The binder covered a patch of strands and loops on a Rieske domain-containing protein from Sedentaria, where an acidic stretch lay beside aromatic and methionine side chains and exposed backbone. The binder was a 113-residue nanobody, and residues are numbered sequentially along each chain, not by an antibody scheme. All structures and outcomes here were computed, so experiments might show something different.

The target sequence was: MADSNWHKVGDVTSLSRRRCHPLYAETNKNDDLVLLFARGQFHAMEAWCSHLGGPLFKGDIEDFQGRPHIMCPWHGYMFDVEKGTNSIGLRQEVFPTKVEEGHVWVQYKCPLKLEPIGR

The nanobody started as: DVQLQASGGGSVQAGGSLRLSCVASQNISIFTTLGWYRQVPGSQRERVALIYLDIKDYAGSVEGRFTISRDNAKNSIYLQMNNLKPEDSAVYYCRAVRFGQYWGQGTQVTVSS

Predicted structure:
Amino acid sequence: MADSNWHKVGDVTSLSRRRCHPLYAETNKNDDLVLLFARGQFHAMEAWCSHLGGPLFKGDIEDFQGRPHIMCPWHGYMFDVEKGTNSIGLRQEVFPTKVEEGHVWVQYKCPLKLEPIGR
Amino acid sequence: DVQLQASGGGSVQAGGSLRLSCVASQNISIFTTLGWYRQVPGSQRERVALIYLDIKDYAGSVEGRFTISRDNAKNSIYLQMNNLKPEDSAVYYCRAVRFGQYWGQGTQVTVSS
């Protein structure tokens, strides 16, 4: 499972220039992820806020209690970028990332793209 | 449509104190996140303090010196700034988040040595 489902999402240098990138799933919108860059590390998480579906890739990364969090722009709920946890029990599923040969990879059930998909 | 009005800035000598206020046009109890940020010209805006679901959190550079608070009855957020240093000089902005994000217009704090 783990090794067979790695998908290349882009160049490390390019992707590290912004804190957030939407990753568009080829299956459907609900499978989209957000790629987060904080403290020199990439993280991948469900793109849509578990509260009411707000777009996390339009949110800000905020330090909170010594750890980076992604803040949903709709209602301001924050999720730990590494753990996906939230102070009131909301949870975003997180997915493994790696950097290999100058590229960022995400372990996920389907391919992911940096450009919007006409769906 | 939430409007935030920031005030309380000014000039003060190092070691002094100021209290910033931010008055909201709506009941502030509805916001998930309330905060103060600051910006020096030419630099990125930085977080100073947050109230997130009643949990207060501070940037390391101001912890122990600054206190964020709110008064729901007055629809107001405050930043009490004690033992001010020249590096605290900046425009301070209040922020509220729910159904979008809202920013105050800023209030200048200038700390002279």
């Amino acid at each position: 499972m783990a090794d067979s489902n790695w998908h290349k999402v882009g160049d490390v240098t390019s992707l590290s220039r912004r804190r957030c990138h939407p990753l568009y799933a080829e299956t459907n919108k609900n499978d989209d992820l957000v790629l987060l860059f904080a403290r020199g590390q990439f993280h991948a998480m469900e793109a849509w806020c578990s509260h009411l579906g707000g777009p996390l890739f339009k949110g800000d990364i905020e330090d909170f209690q010594g750890r980076p969090h992604i803040m949903c722009p709709w209602h301001g709920y924050m999720f730990d970028v590494e753990k996906g946890t939230n102070s009131i029990g909301l949870r975003q599923e997180v997915f493994p990332t790696k950097v290999e040969e100058g590229h960022v990879w995400v372990q996920y059930k389907c391919p992911l793209k940096l450009e919007p998909i006409g769906r | 449509d939430v409007q935030l009005q920031a005030s309380g800035g000014g000039s003060v000598q190092a070691g002094g104190s100021l209290r910033l206020s931010c008055v909201a046009s709506q009941n502030i109890s509805i916001f998930t996140t309330l905060g103060w940020y600051r910006q020096v010209p030419g630099s990125q805006r930085e977080r100073v303090a947050l109230i997130y679901l009643d949990i207060k959190d501070y940037a390391g550079s101001v912890e122990g010196r600054f206190t964020i608070s709110r008064d729901n009855a007055k629809n107001s957020i405050y930043l009490q700034m004690n033992n001010l240093k020249p590096e605290d000089s900046a425009v301070y902005y209040c922020r509220a988040v729910r159904f979008g994000q809202y920013w105050g217009q800023g209030t200048q704090v200038t700390v002279s040595s």

In the starting model, the nanobody's Y37, R47 and R95 met the target's acidic D60, E62 and D63. CDR2 gathered around target F64, Y77 and M78, while CDR1 and CDR3 followed the target segment from M71 to Y77. Each design was made from, and compared with, the best one so far, which I call the parent sequence.

The modeled complex suggested that T32I, in CDR1, left binding about the same. Isoleucine gave up threonine's hydrogen bond to the backbone of target H75 but still lay against H75, G76 and Y77. New CDR3 contacts with target D60, P73 and W74 may have offset that loss. The mutation was not kept.

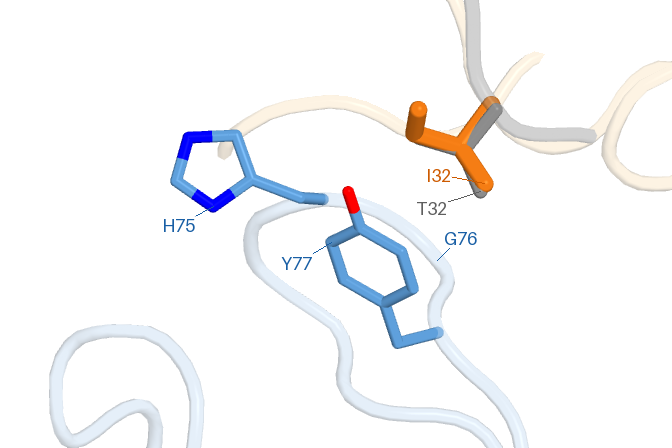
T32I beside target H75, G76 and Y77, with the old side chain gray, the new one orange and target residues blue. Throughout, dashed lines are the polar contacts of just the one model drawn; the discussion ignores those that don't recur across predictions.

D57Q, in CDR2, was predicted to make a far worse binder. The aspartate had rested on target F64 and hydrogen-bonded to the backbone of Q65, whereas the variant could not be placed reliably. A short carboxylate may suit that backbone better than a longer, neutral amide.

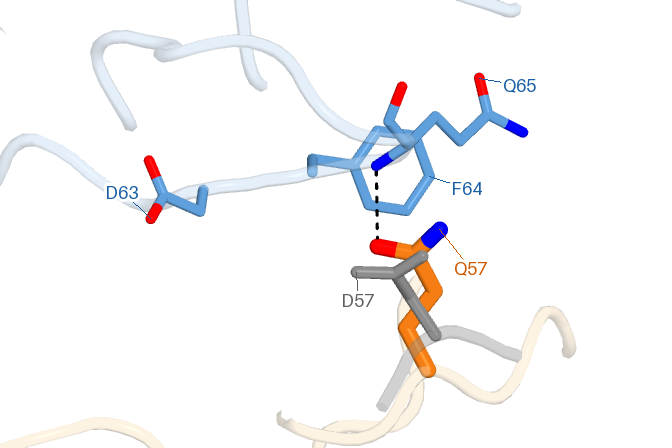
D57Q with target D63, F64 and Q65.

When Y52Q was introduced in CDR2, the computed verdict was weaker binding. The tyrosine had lain against target F64, Y77 and M78 and hydrogen-bonded to the M78 backbone. The glutamine design's position was uncertain, but I suspect it missed the broad ring that matched this hydrophobic patch.

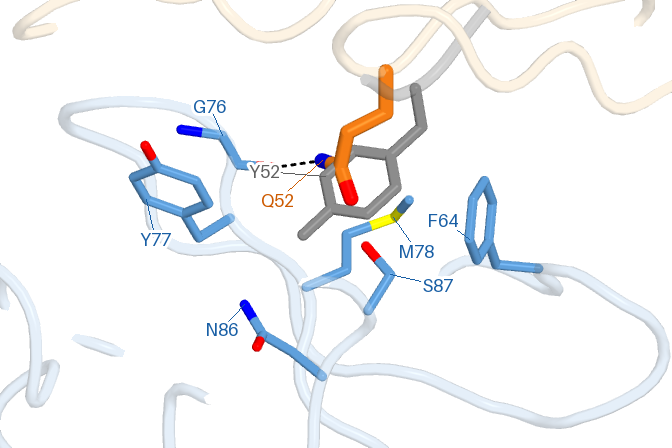
Y52Q among target F64, Y77, M78 and their neighbors.

The next design combined T32R, D57Y and R95W, and was predicted to bind far more loosely than the parent sequence. It had no dependable pose. Bulkier residues replaced those contacting target H75 and Q65, and tryptophan could not reproduce the salt bridges from CDR3's R95 to target D60 and E62. No single mutation could be blamed.

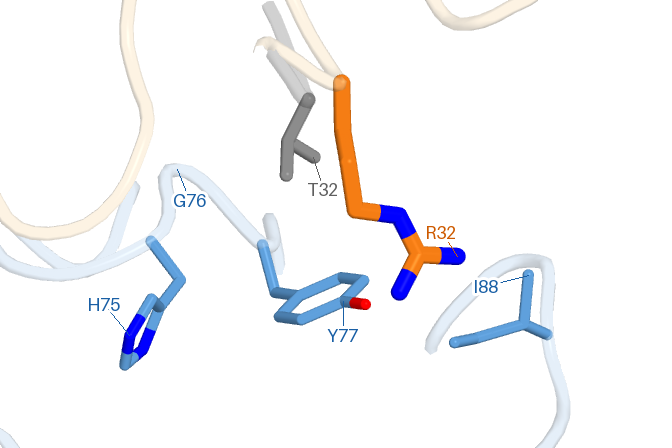
T32R near target H75, G76, Y77 and I88, with the variant laid onto the parent's pose.

Modeling suggested that R95Y alone greatly loosened binding, and it gave no clear placement for the nanobody. Tyrosine can donate a hydrogen bond but has no positive charge to offer target D60 and E62, which probably accounted for the loss.

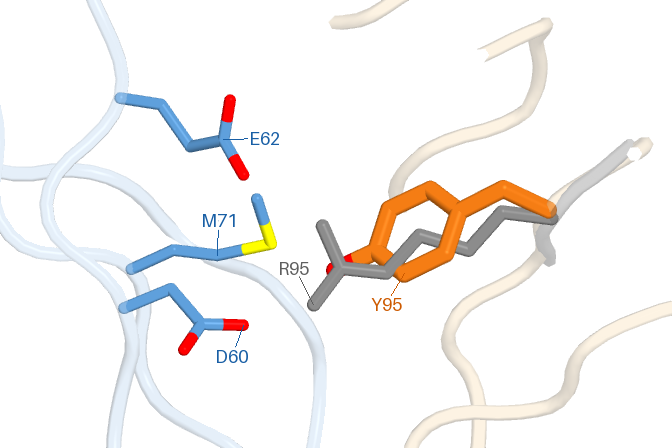
R95Y superposed on the parent's pose, with target D60, E62 and M71.

G100W, in CDR3, was also expected to be a much poorer binder. The glycine had made backbone-to-backbone hydrogen bonds with target P73 and W74, and with tryptophan no convincing complex emerged. Such a close approach may need glycine's small size or its freedom of backbone angles.

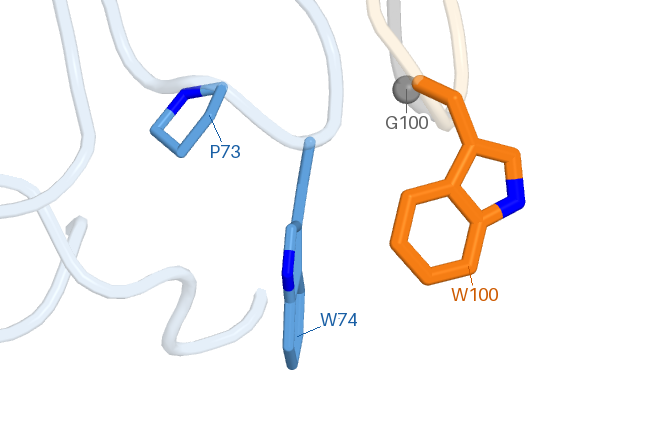
G100W next to target P73 and W74.

With T32I, F99Y and Q101V introduced together, predicted binding improved, and this became the parent sequence. In CDR3, Y99 kept phenylalanine's backbone bond to target W74 and its contact with H75, while adding packing against W74 and a hydrogen bond to H75. I32 covered the same residues as threonine had, and V101, like the glutamine, only grazed the target. Binder L50 and V97 picked up target M78 and P73 respectively, and L53 left target Y77. The new hydroxyl was a plausible cause, but F99Y was not tested alone.

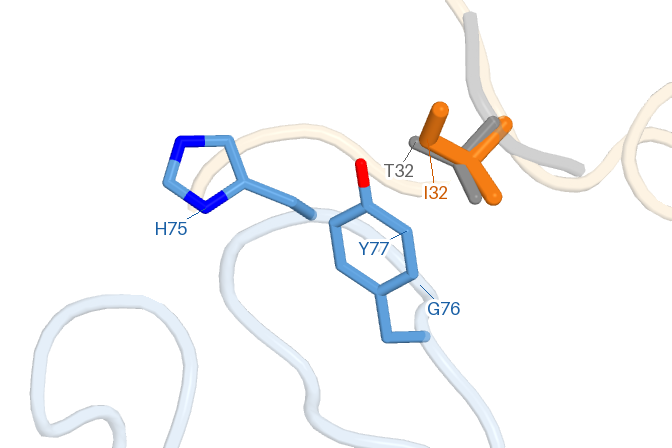
T32I, one of the three mutations, against target H75, G76 and Y77.

I32S gave a looser binder than this new parent in the prediction. Serine hydrogen-bonded to the backbone of target H75 but lost the packing on H75, G76 and Y77, and gains elsewhere, including a bond from Y52 to target N86, did not compensate. Since threonine and isoleucine had been about equal, the packing of a branched side chain seemed to matter more than the hydroxyl.

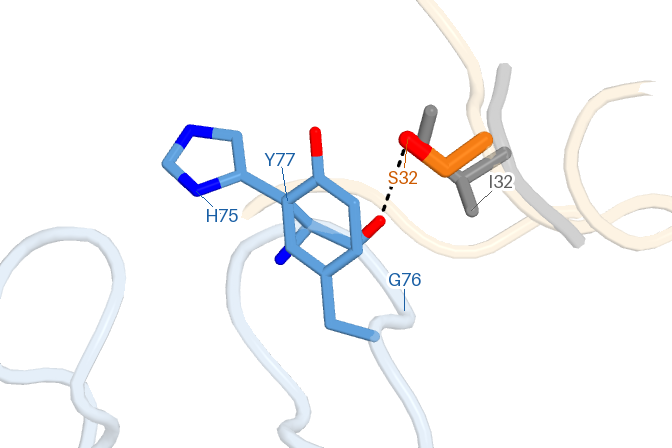
I32S alongside target H75, G76 and Y77.

The model indicated that R95V weakened binding severely. Arginine had paired with target D60 and E62 and leaned on M71, while the valine design found no trustworthy pose. A small neutral residue had now fared like a large one, pointing to charge and reach as the likely requirements.

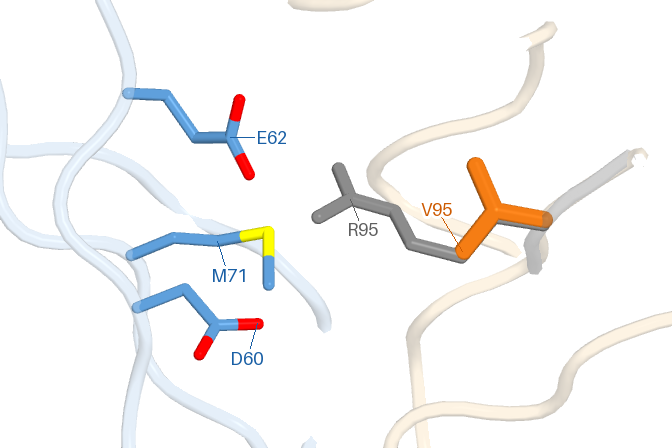
R95V laid onto the parent's pose, near target D60, E62 and M71.

Y99E came out as a worse predicted binder. Glutamate preserved the backbone bond to target W74 but lost the packing on W74 and H75 and the hydrogen bond to H75. The side chain apparently contributed something that backbone pairing could not supply.

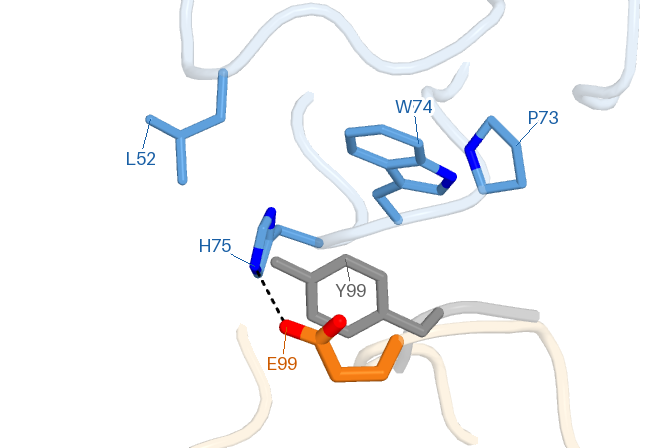
Y99E with target L52, P73, W74 and H75.

Introducing Y52W, D57M and V97L brought a large computed impairment and left the binding mode unresolved. The parent's Y52 and D57 had both contacted target F64 and bonded to nearby backbone, and V97 had fitted against target M71, P73 and G76. Crowding or lost hydrogen bonds could have been responsible, but the mutations could not be separated.

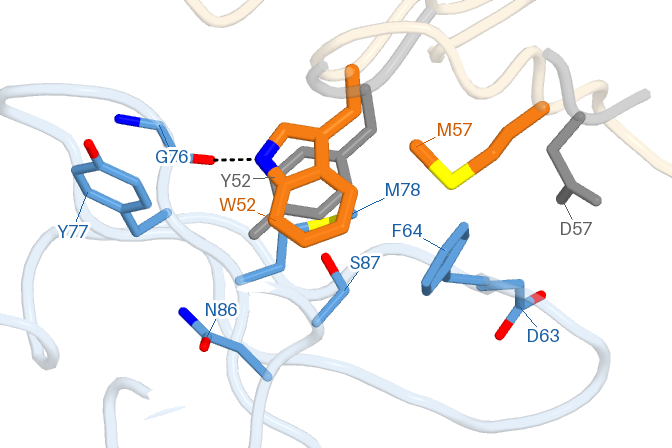
Y52W and D57M around target D63, F64, Y77 and M78.

Y99R was evaluated next and was predicted to bind far more weakly than the parent sequence. No reliable contacts could be read from the model. With both charges now disfavored here, the simplest inference was that target W74 and H75 preferred an aromatic neighbor.

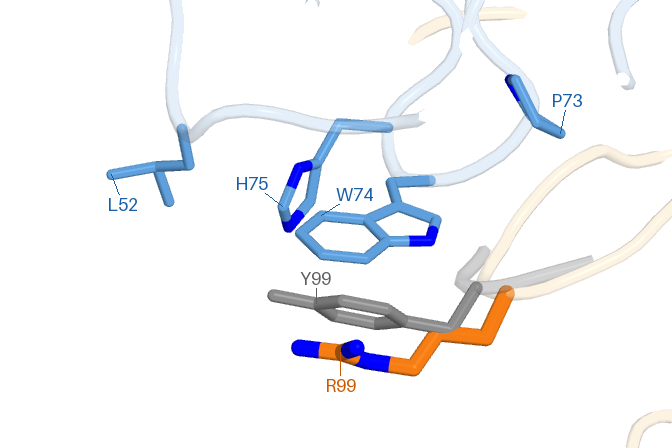
Y99R beside target L52, P73, W74 and H75.

The modeled complex suggested that L53G, in CDR2, tightened binding, and it was carried forward. Leucine had only brushed target S87 and I88, and glycine made no persistent contact. Binder I32 gained target I88 while losing H75, T33 gained packing on target G76, and L50 reached target F64. R95 lost its bridge to target D60 but held E62. Glycine may have let the loop and its neighbors settle differently.

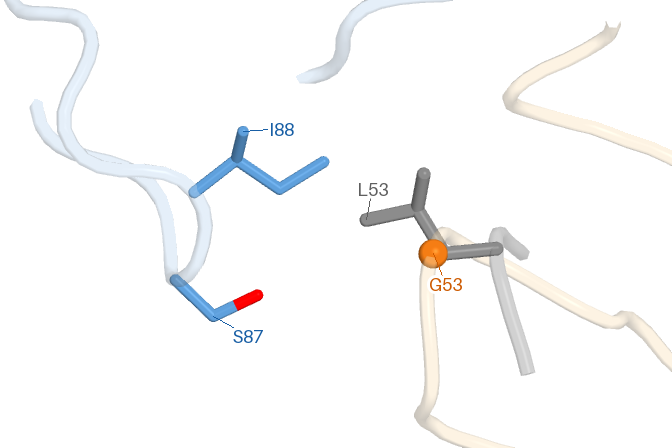
L53G near target S87 and I88.

The design with Y52S, I55L and Y99R was computed to be far worse, with no well-defined pose. It removed Y52, which by now also reached target I88 and N86, reshaped a contact with target F64, and took the ring away from target W74 and H75. Y99R had been very damaging alone, so this said little about the other two mutations.

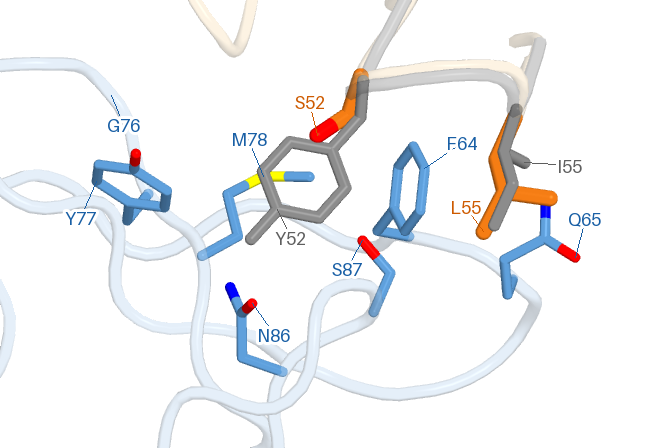
Y52S and I55L with target F64, Q65, Y77 and M78.

For Y52Q, R95K and R98Q together, the predicted verdict was impaired binding. Q52 hydrogen-bonded to the backbone of target G76 but had none of tyrosine's packing. K95 kept the salt bridge to target E62 without the M71 contact, and Q98 only skimmed target H75, where arginine had packed. Binder I32 and V97 also lost some packing. Lysine's surviving bridge fitted a need for positive charge, though its own effect was not isolated.

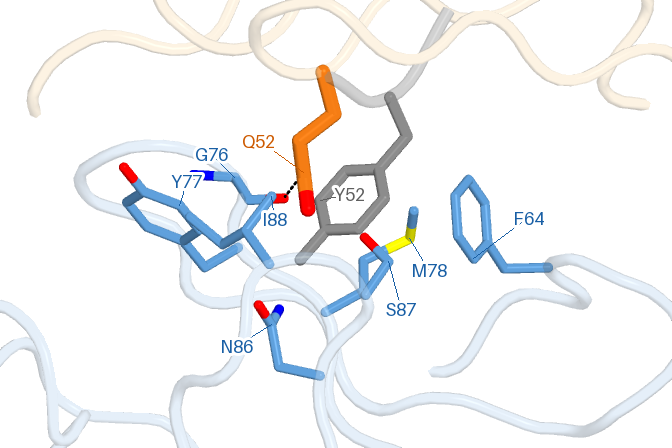
Y52Q amid target F64, G76, Y77, M78, N86 and I88.

Combining Y52K, R98K and Y99Q produced a much looser predicted binder whose orientation was uncertain. Both tyrosines gave way to flexible polar side chains, and R98, which had rested on target H75, was shortened. Losing the rings at target F64 and W74 was a reasonable explanation, though the shares were unknown.

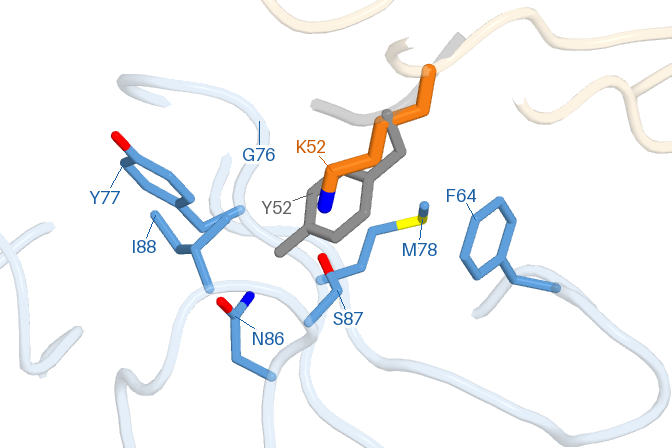
Y52K with target F64, Y77, M78, N86 and I88.

The model suggested that L50P, in CDR2, loosened binding sharply. Leucine had touched target F64 and M78, and proline held neither. Binder R47 also lost its bond to the target D63 backbone and V97 left target H75, although Y99 gained a backbone bond to target P73. Proline lacks an amide hydrogen and restricts the backbone, so it may have distorted the start of the loop.

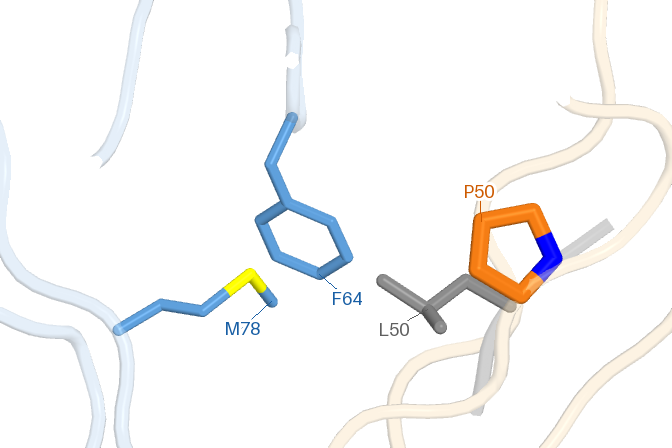
L50P opposite target F64 and M78.

Y52I, Y99W and G100L made what was expected to be a far poorer binder, and no credible complex formed in the model. The design removed both tyrosine hydroxyls and put a side chain where glycine had paired with the backbone of target P73. That echoed G100W, but any of the three could have contributed.

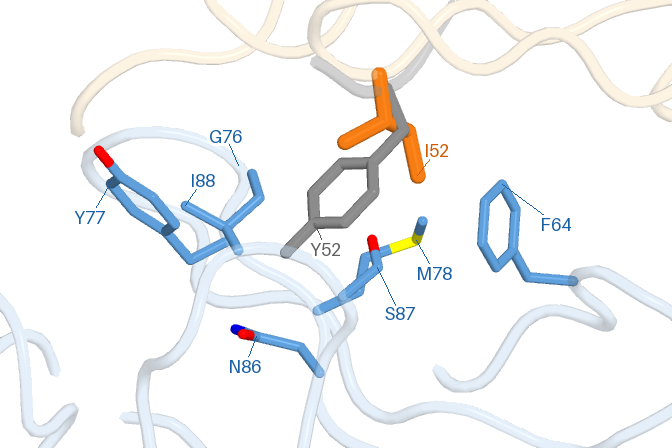
Y52I overlaid on the parent's pose, with target F64, Y77, M78, N86 and I88.

When T33N was introduced in CDR1, predicted binding improved, and the mutation was kept. Asparagine lay against target G76 and hydrogen-bonded to its backbone just as threonine had, so the contacts did not explain the gain.

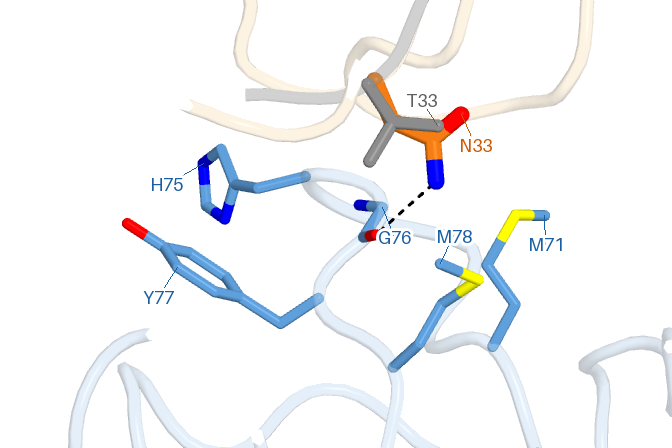
T33N with target M71, H75, G76, Y77 and M78.

That design was the best overall. It carried T32I, T33N, L53G, F99Y and Q101V, had a confidently modeled interface, and was predicted to bind far better than the starting nanobody.

Its sequence was: DVQLQASGGGSVQAGGSLRLSCVASQNISIFINLGWYRQVPGSQRERVALIYGDIKDYAGSVEGRFTISRDNAKNSIYLQMNNLKPEDSAVYYCRAVRYGVYWGQGTQVTVSS

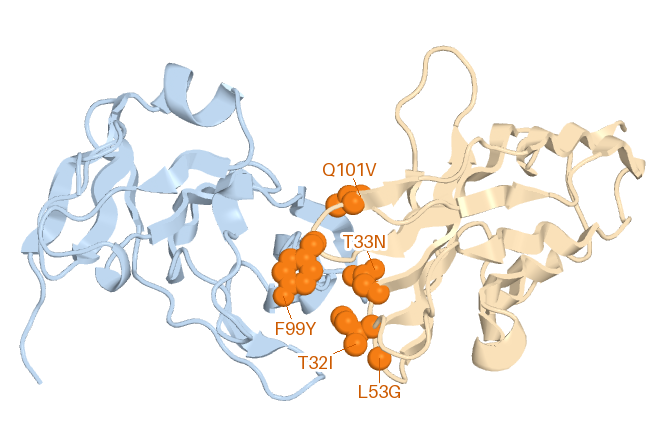
The whole final complex, with the target pale blue, the binder pale orange and side chains that differ from the start as orange spheres.

The predictions favored a binder with two aromatic anchors and a positive charge: tyrosine at 52 against target F64, Y77, M78 and I88, tyrosine at 99 against target W74 and H75, and arginine at 95 reaching target E62. They also favored hydrogen bonds to exposed target backbone, with aspartate at 57 meeting Q65, asparagine at 33 meeting G76 and glycine at 100 meeting P73. Around these, the preferred binder had a branched side chain at 32, leucine at 50 and glycine at 53. Its framework residues Y37 and R47 bonded to the acidic stretch but were never varied. The changes to avoid, by these predictions, were trading either ring for a flexible polar or charged side chain, neutralizing 95 or 57, shrinking 32 to serine, adding bulk at 100 and putting proline at 50.